A minibinder against a TIGR03792 family protein

The starting design was an 86-residue minibinder that sat against a TIGR03792 family protein from Actinomycetota, meeting it with a strand, loops and a helix. All structures here were computed, and every effect on binding is a prediction drawn from them, not a measurement.

Target sequence: MPINVLSSAMDVPDGWVNTKQLYPMDPPLAVEHLVYEVRASVFDHWRATEFEMWTKGEADRFPGFVGKETWVKDLGEWRQVSIVIYWRTLDDWLGIDPAWLDAQEARFAEIVGADNVRLVSAGHDDGHHWFKISEYR

Starting design: MRLRLYQGDDGRSYLEIRLDDGHAVSIAFTMSPSEILAALRSFFDEYGTEDDIREAAEEVAEMMRKSRSARRFLRPVLEALRELLR

Predicted structure:
């Protein structure tokens, strides 16, 4: 059994320095989480359209839009997409004009094809909301 | 009558419509509009009244006003309920 070396440095690669920082969210960011399934055959078209109409469309229109992450899982004919949107406050998210949302949703469905995208789940399905409290990167 | 959204063990979200006598139907978010209509027609034909269908449509419309994320799913549900009232 090796003897304990009280003065040894941690074993890290030469020249490695951890440069990550903690970014606390104070107040916490409200989280909108949506899960979709998108036909693989239209995924590139969906991705480009979704960025222009929803990501930029919301970011350009709503000062409360803080950021967005999009995750994908390949299921063969379908790709599952997890969309996470960070809002400055819950009211910034929930106060979005329903008429604007309806119009955007109808236009989006026309462009990508309503049968090519289906909603799997929406956030706060259990009546509780997620909040992002920090990021370490 | 009670309506609720829930997430099943399969990771999908559902709308449950529960009548006062305890009969209930669950509509998955992933169902097509034609599947939604067929399920609701079958359920209300067997267990519901016209007043139940009208109450369900009113409740779904209210949920659409309160829930931004679920509106895309709730719209075909509302349309199916209104079709049943013809």
């Amino acid at each position: 059994m090796p003897i304990n070396v009280l003065s040894s440095a941690m074993d890290v690669p030469d020249g490695w320095v951890n440069t990550k920082q903690l970014y606390p969210m104070d107040p916490p960011l409200a989280v909108e989480h949506l899960v979709y399934e998108v036909r693989a055959s239209v995924f590139d078209h969906w991705r480009a359209t979704e960025f222009e109409m929803w990501t930029k469309g919301e970011a350009d229109r709503f000062p409360g839009f803080v950021g967005k992450e999009t995750w994908v899982k390949d299921l063969g004919e379908w790709r599952q997409v997890s969309i996470v949107i960070y809002w400055r406050t819950l009211d910034d998210w929930l106060g979005i004009d329903p008429a604007w949302l309806d119009a955007q949703e109808a236009r989006f469905a026309e462009i990508v094809g309503a049968d090519n995208v289906r909603l799997v789940s929406a956030g706060h399905d259990d009546g509780h909301h997620w909040f992002k409290i920090s990021e370490y990167r | 009558m009670r309506l609720r959204l829930y997430q099943g063990d399969d990771g999908r979200s559902y709308l449950e419509i529960r009548l006062d006598d305890g009969h209930a139907v669950s509509i998955a978010f992933t169902m097509s509009p034609s599947e939604i209509l067929a399920a609701l027609r079958s359920f209300f034909d067997e267990y519901g009244t016209e007043d139940d269908i009208r109450e369900a449509a009113e409740e779904v419309a209210e949920m659409m006003r309160k829930s931004r994320s679920a509106r895309r799913f709730l719209r075909p549900v509302l349309e199916a309920l209104r079709e049943l009232l013809r």

On the binder's second strand, Ser13 paired backbones with target Val120 and hydrogen-bonded to target Asp125. Binder Arg12, Phe29 and Thr30 gathered around the same valine, with Arg12 near the like charge of target Arg118. Elsewhere, binder Arg68 reached from a loop to target Glu32 and Glu58. From the binder's third helix, Arg71 and Arg75 formed salt bridges with target Asp102, while Arg72 rested against target Tyr36 and Glu105. This design was the first baseline, the best binder so far, to which each round's changes were applied.

Round 1. The takeaway for serine 13 to tyrosine, phenylalanine 29 to tyrosine and arginine 75 to lysine was that predicted binding deteriorated sharply. The original residues had engaged target Leu119, Val120, Asp125 and Asp102. The variant could not be placed reliably, so its contacts were unknown, although a tyrosine at position 13 may have crowded the paired strands.

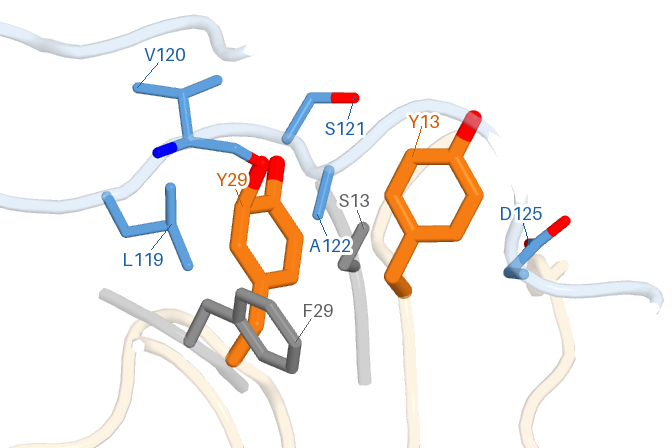
Phenylalanine 29 to tyrosine and serine 13 to tyrosine near target Leu119, Val120 and Asp125, with old side chains gray, new ones orange and target residues blue. These views use one predicted model apiece and draw its polar contacts as dashes; only those that persist from model to model count as bonds in the text.

Round 2. Following glutamine 7 to serine, threonine 30 to asparagine and arginine 71 to tyrosine, the binder was expected to bind less tightly. On its first strand, Gln7 had only grazed target Ser121, whereas Thr30 had leaned on target Arg118 and Val120. No dependable arrangement emerged. Removing the charge that paired with target Asp102 was one plausible cost.

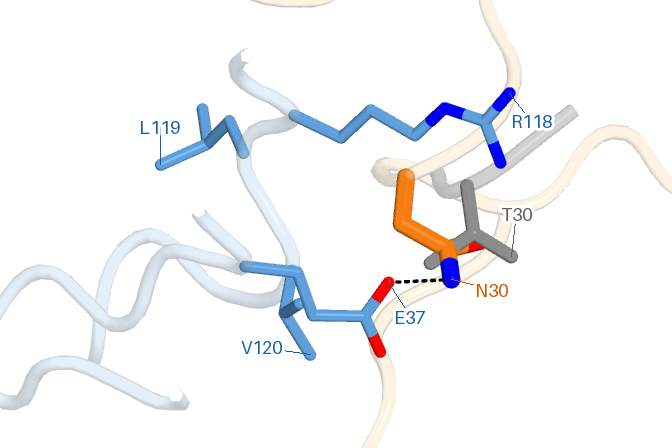
Threonine 30 to asparagine beside target Arg118, Leu119 and Val120.

Round 3. With phenylalanine 29 to isoleucine and threonine 30 to tyrosine, modelled binding went down. These loop neighbours had covered target Arg118, Leu119 and Val120. The variant's placement was uncertain, but a branched side chain beside a new ring may have fitted that strand poorly.

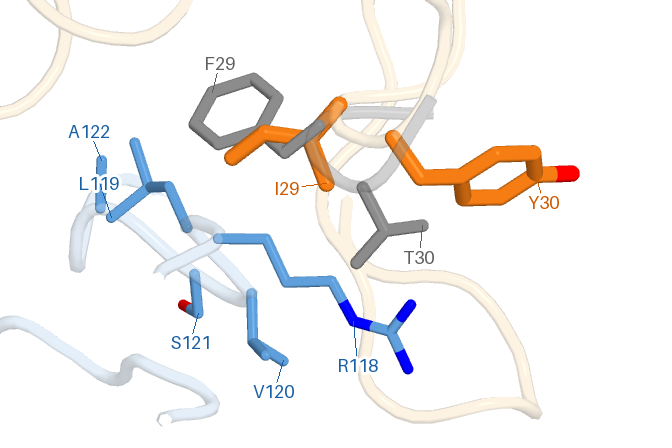
Phenylalanine 29 to isoleucine and threonine 30 to tyrosine along target Arg118 to Ala122.

Round 4. Consider glutamine 7 to arginine, alanine 70 to phenylalanine and arginine 72 to lysine. Together they helped predicted binding and were carried forward. Where glutamine had brushed target Ser121, Arg7 lay against it, hydrogen-bonded to the backbone of target Ala122 and formed a salt bridge with target Asp125. In the binder's loop, Phe70 covered target Ala122 and His124, a surface alanine had scarcely reached. Binder Lys72 gave up target Tyr36 but paired its charge with target Glu105. Any of these gains could have contributed.

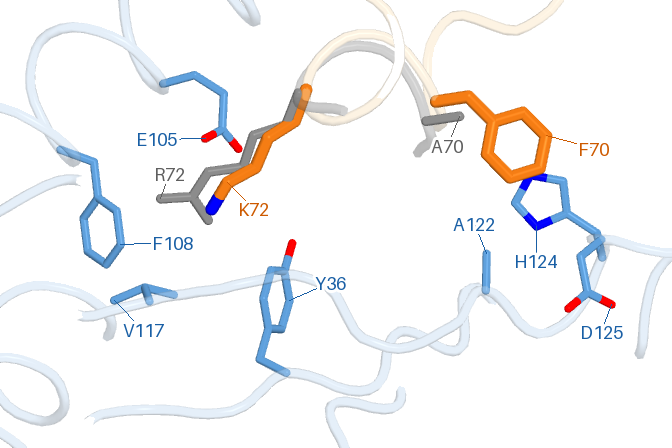
Arginine 72 to lysine and alanine 70 to phenylalanine with target Tyr36, Glu105, Ala122 and His124.

Round 5. For leucine 5 to glutamine and arginine 12 to tyrosine, the upshot was that computed binding deteriorated. Position 5, on the binder's first strand, only skimmed target Asp125 with either residue. Binder Tyr12 removed the like charge near target Arg118, hydrogen-bonded to target Glu37 and rested on target Val120. That looked favorable, but binder Arg7 lost its packing against target Asp125, and binder Ser13 its hydrogen bond to target Ala122.

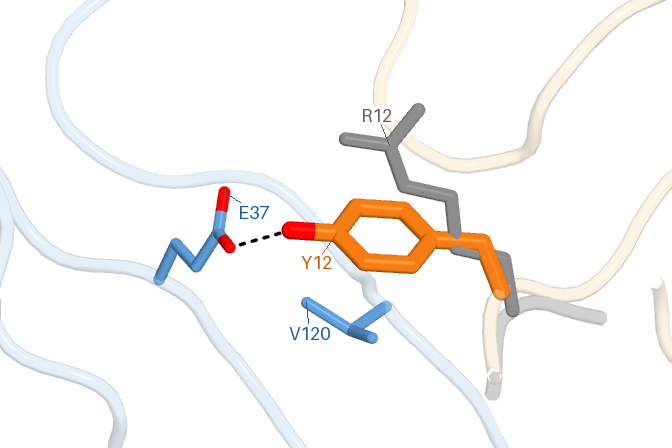
Arginine 12 to tyrosine beside target Glu37 and Val120.

Round 6. After arginine 12 to tyrosine and threonine 30 to alanine, the binder was predicted to hold the target less tightly. Its Tyr12 made the same contacts as in round 5, with the same losses nearby. Its Ala30 kept the backbone hydrogen bond to target Leu119 and still touched target Arg118, but no longer reached target Val120, which may have mattered in this setting.

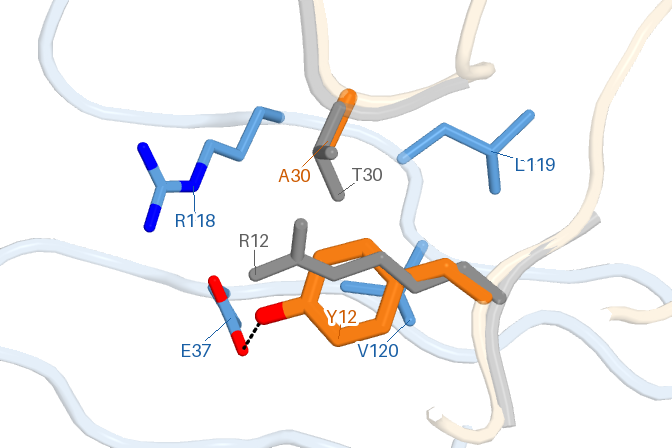
Threonine 30 to alanine and arginine 12 to tyrosine with target Glu37 and Arg118 to Val120.

Round 7. With arginine 12 to tyrosine and leucine 74 to tyrosine, predicted binding went up, and both joined the baseline. Binder Tyr12 again traded a like-charge neighbour for a hydrogen bond to target Glu37. Position 74, in the third helix, had no lasting target contact before or after. Nearby, binder Ser69 gained a hydrogen bond to target Glu32, and binder Arg68 met target Leu101. Since Tyr12 had lost with other partners, Tyr74 may have helped indirectly by settling this loop.

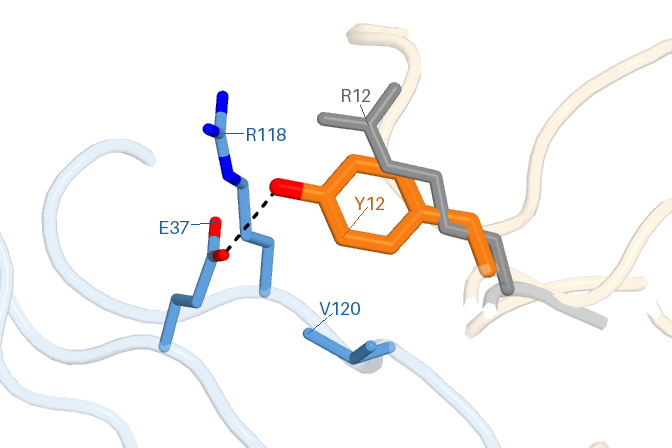
Arginine 12 to tyrosine among target Glu37, Arg118 and Val120.

Round 8. Take leucine 5 to glutamine with threonine 30 to alanine. The pair hurt modelled binding badly. Binder Gln5 hydrogen-bonded to the backbone of target Asp125, which leucine had only grazed, and binder Ala30 bonded to that of target Leu119. However, binder positions 29 and 30 both lost target Val120, and binder Ser69 lost target Glu32. The new hydrogen bonds apparently did not compensate.

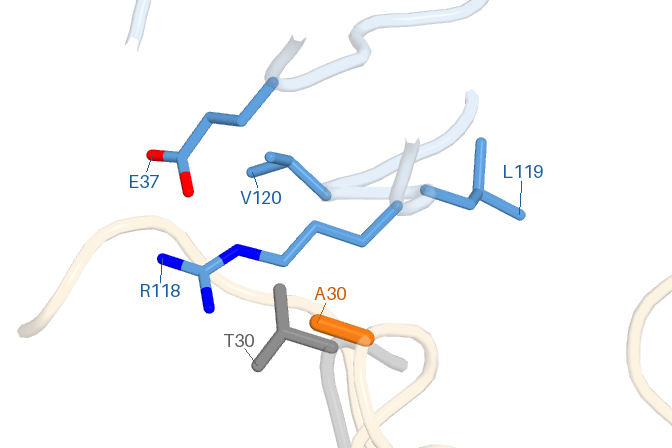
Threonine 30 to alanine near target Arg118, Leu119 and Val120.

Round 9. The verdict on leucine 5 to phenylalanine, phenylalanine 29 to glutamate and arginine 75 to glutamine was that predicted binding deteriorated greatly. No trustworthy complex emerged. Binder Phe29 had covered target Leu119, Val120 and Ser121, a largely nonpolar patch where a carboxylate would probably be costly to bury. Glutamine also lacked the charge that binder Arg75 had offered target Asp102.

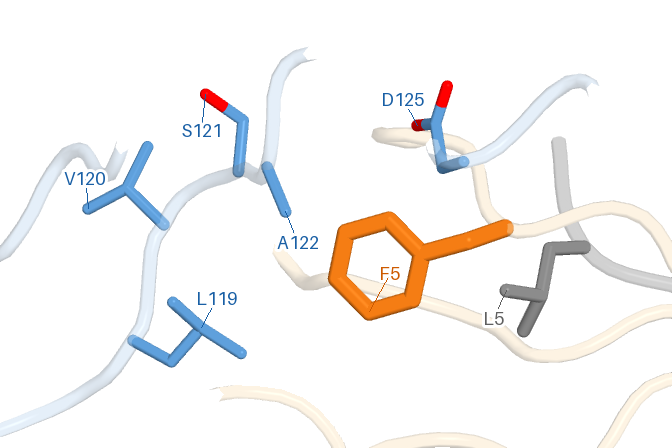
Leucine 5 to phenylalanine with target Leu119 to Ala122 and Asp125.

Round 10. Following arginine 68 to methionine, arginine 71 to methionine and lysine 72 to leucine, the binder was expected to bind far less tightly. Its Arg68 had hydrogen-bonded to the backbone of target Leu94 and Ile96, whereas methionine kept only a contact with target Pro98. The salt bridges from binder positions 71 and 72 to target Asp102 and Glu105 also vanished. Nonpolar side chains seemed poor substitutes against these acids and backbone groups.

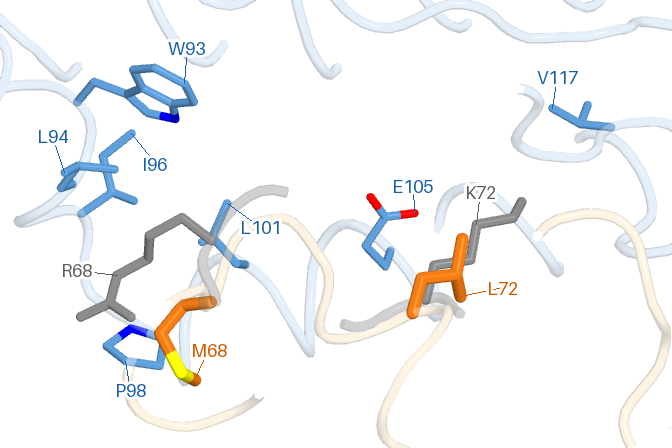
Arginine 68 to methionine and lysine 72 to leucine near target Leu94, Ile96, Pro98 and Glu105.

Round 11. With phenylalanine 29 to tyrosine, arginine 71 to methionine and arginine 75 to tyrosine, computed binding fell steeply. Both arginines had formed salt bridges with target Asp102, which neither replacement could do, and position 29 gained a hydroxyl near target Leu119 and Val120. Either could have been costly, but the variant's position was too uncertain to tell.

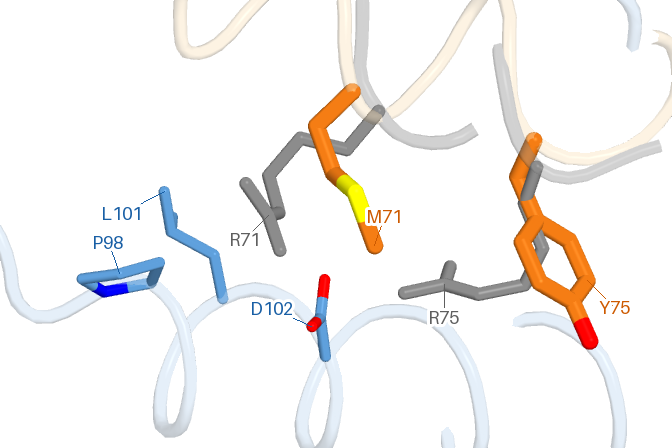
Arginine 71 to methionine and arginine 75 to tyrosine, laid onto the earlier design's pose, with target Pro98, Leu101 and Asp102.

Round 12. Consider leucine 5 to glutamine and lysine 72 to arginine. They hurt predicted binding severely. Binder Gln5 hydrogen-bonded to target Asp125. Binder Arg72 kept the salt bridge to target Glu105 and touched target Tyr36, but lost lysine's hydrogen bond to the backbone of target Val117. The link from binder Ser69 to target Glu32 also disappeared, so the bulkier arginine may have disturbed the adjoining loop.

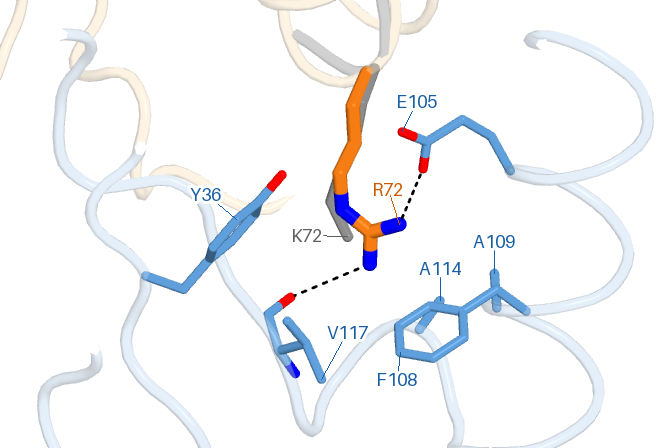
Lysine 72 to arginine among target Tyr36, Glu105 and Val117.

Round 13. The takeaway for leucine 5 to glutamine and arginine 82 to glutamate was that modelled binding deteriorated markedly. Binder Gln5 again hydrogen-bonded to target Asp125, and position 82, in the third helix, made no persistent target contact either way. Binder Phe29 slipped off target Ser121, but the contacts did not explain so large a loss.

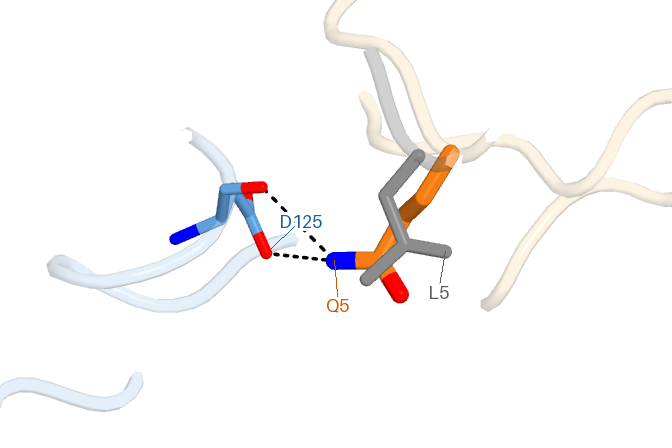
Leucine 5 to glutamine beside target Asp125.

Round 14. After arginine 18 to glutamate and methionine 64 to leucine, the binder was predicted to bind more tightly, and both changes were kept. Neither site, on the second strand and second helix respectively, held a steady target contact before or after. Binder Tyr12 gained packing against target Glu37, and binder Arg71 against target Leu101. The benefit was presumably indirect, perhaps through the binder's own fold.

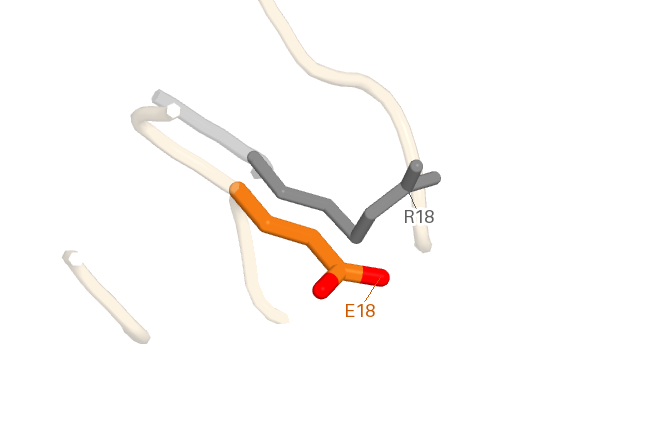
Arginine 18 to glutamate, with no target residue close enough to be drawn.

Round 15. With alanine 28 to proline, threonine 30 to alanine and proline 76 to glutamate, predicted binding rose, and all three entered the baseline. Binder Ala30 gave up target Val120 and paired backbones with target Leu119. Positions 28 and 76, in the third strand and third helix, did not engage the target, yet binder Ser13 regained its bond to target Ala122 and binder Phe70 reached target Leu119. Ala30 had appeared in losing variants, so adding or removing a proline may have reshaped the backbone helpfully.

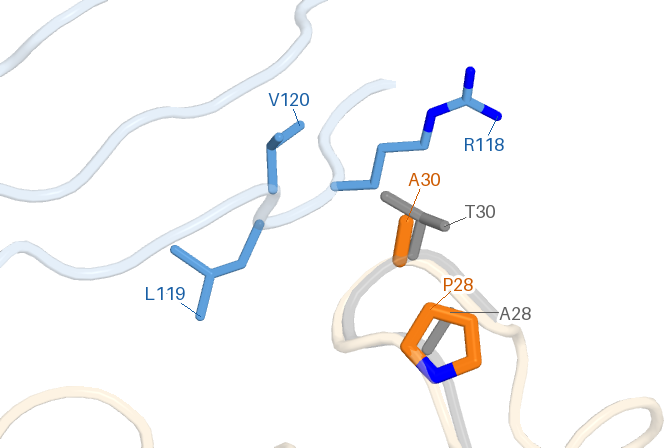
Threonine 30 to alanine and alanine 28 to proline near target Arg118, Leu119 and Val120.

Round 16. Take arginine 7 to leucine, phenylalanine 29 to methionine and lysine 72 to glutamate. They greatly hurt computed binding. Binder Leu7 lost the polar links to target Ala122 and Asp125, while binder Met29 left target Val120 and merely brushed target Leu119. Binder Glu72 lost contact with target Glu105, probably through repulsion. The backbone bond from binder Ala30 to target Leu119 also broke.

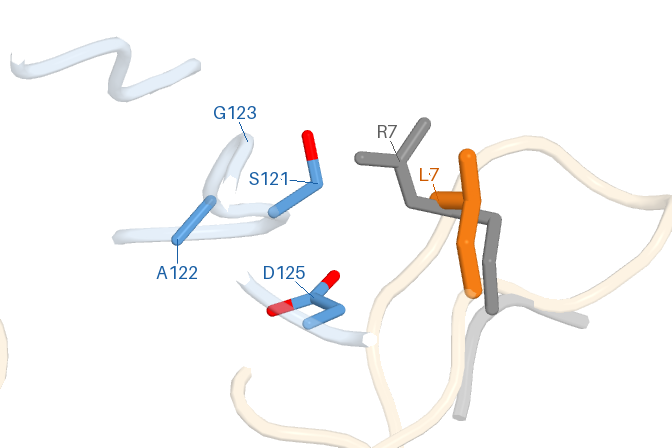
Arginine 7 to leucine beside target Ser121, Ala122 and Asp125.

Round 17. For arginine 7 to leucine and arginine 75 to lysine, the upshot was that predicted binding deteriorated. Binder Lys75 preserved the salt bridge with target Asp102. Binder Leu7 only skimmed target Ser121 and Asp125, and neither it nor binder Ser13 hydrogen-bonded to target Ala122. Position 7 was thus the likelier cause, although it was not changed alone.

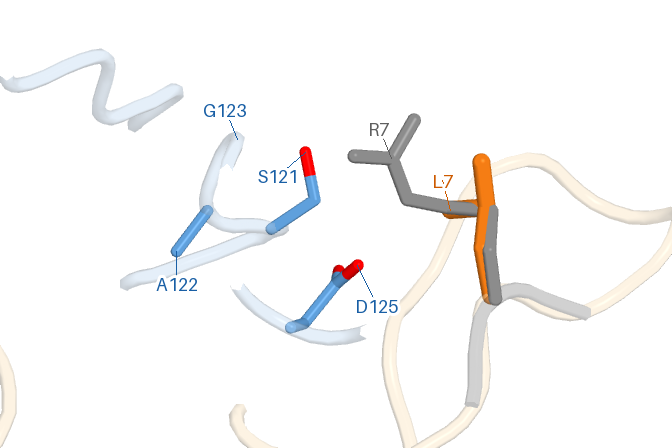
Arginine 7 to leucine with target Ser121 to Gly123 and Asp125.

Round 18. Following serine 13 to glycine, serine 69 to arginine and lysine 72 to arginine, the binder was expected to bind much less tightly. The serine side chains had hydrogen-bonded to target Asp125 and Glu32 respectively, and the lysine had rested on target Glu105. No convincing placement was found. Glycine may have loosened the strand, or the arginines may have crowded the interface.

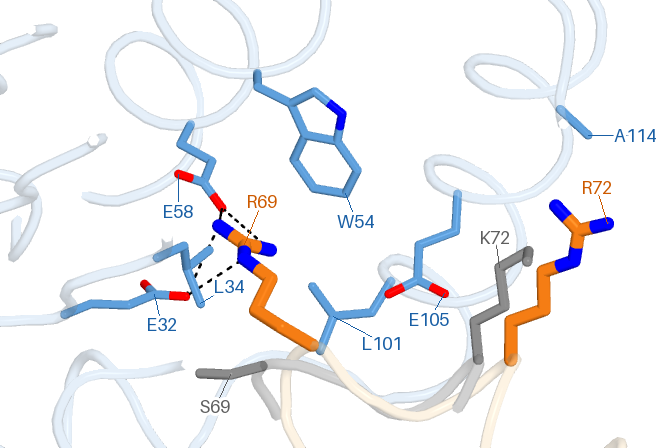
Serine 69 to arginine and lysine 72 to arginine with target Glu32, Leu34, Glu58 and Glu105.

The best design overall came from round 15 and also carried the changes of rounds 4, 7 and 14. It was predicted to bind far better than the start, with a confidently modelled interface.

Final design: MRLRLYRGDDGYSYLEIELDDGHAVSIPFAMSPSEILAALRSFFDEYGTEDDIREAAEEVAEMLRKSRSFRKFYREVLEALRELLR

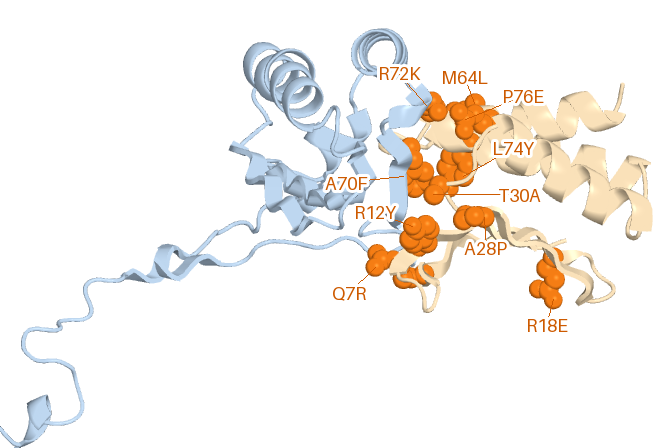
The whole final complex, with the target pale blue, the binder pale orange and side chains that differ from the start as orange spheres.

The predictions favored a binder that engaged two regions of this target, although changes always came in groups and no single residue's share was established. Along target Arg118 to Asp125, they favored backbone pairing from small residues at binder positions 13 and 30, phenylalanines at 29 and 70 over the nonpolar surface, and arginine at 7 facing target Asp125. Tyrosine at 12 reached target Glu37, but its value, like that of alanine at 30, depended on accompanying changes.

Around target Leu94 to Glu105, the predictions favored positive side chains: binder Arg68 for the target's exposed backbone, Arg71 and Arg75 for target Asp102, and Lys72 beside target Glu105, with binder Ser69 bonding to target Glu32 nearby. They disfavored variants that removed or reversed these charges, restored arginine at 72, replaced binder Ser13 or Phe29, or put glutamine at 5 even when it added a hydrogen bond. They also favored several combinations that altered residues outside the interface, perhaps because those helped hold the contacting side chains in place.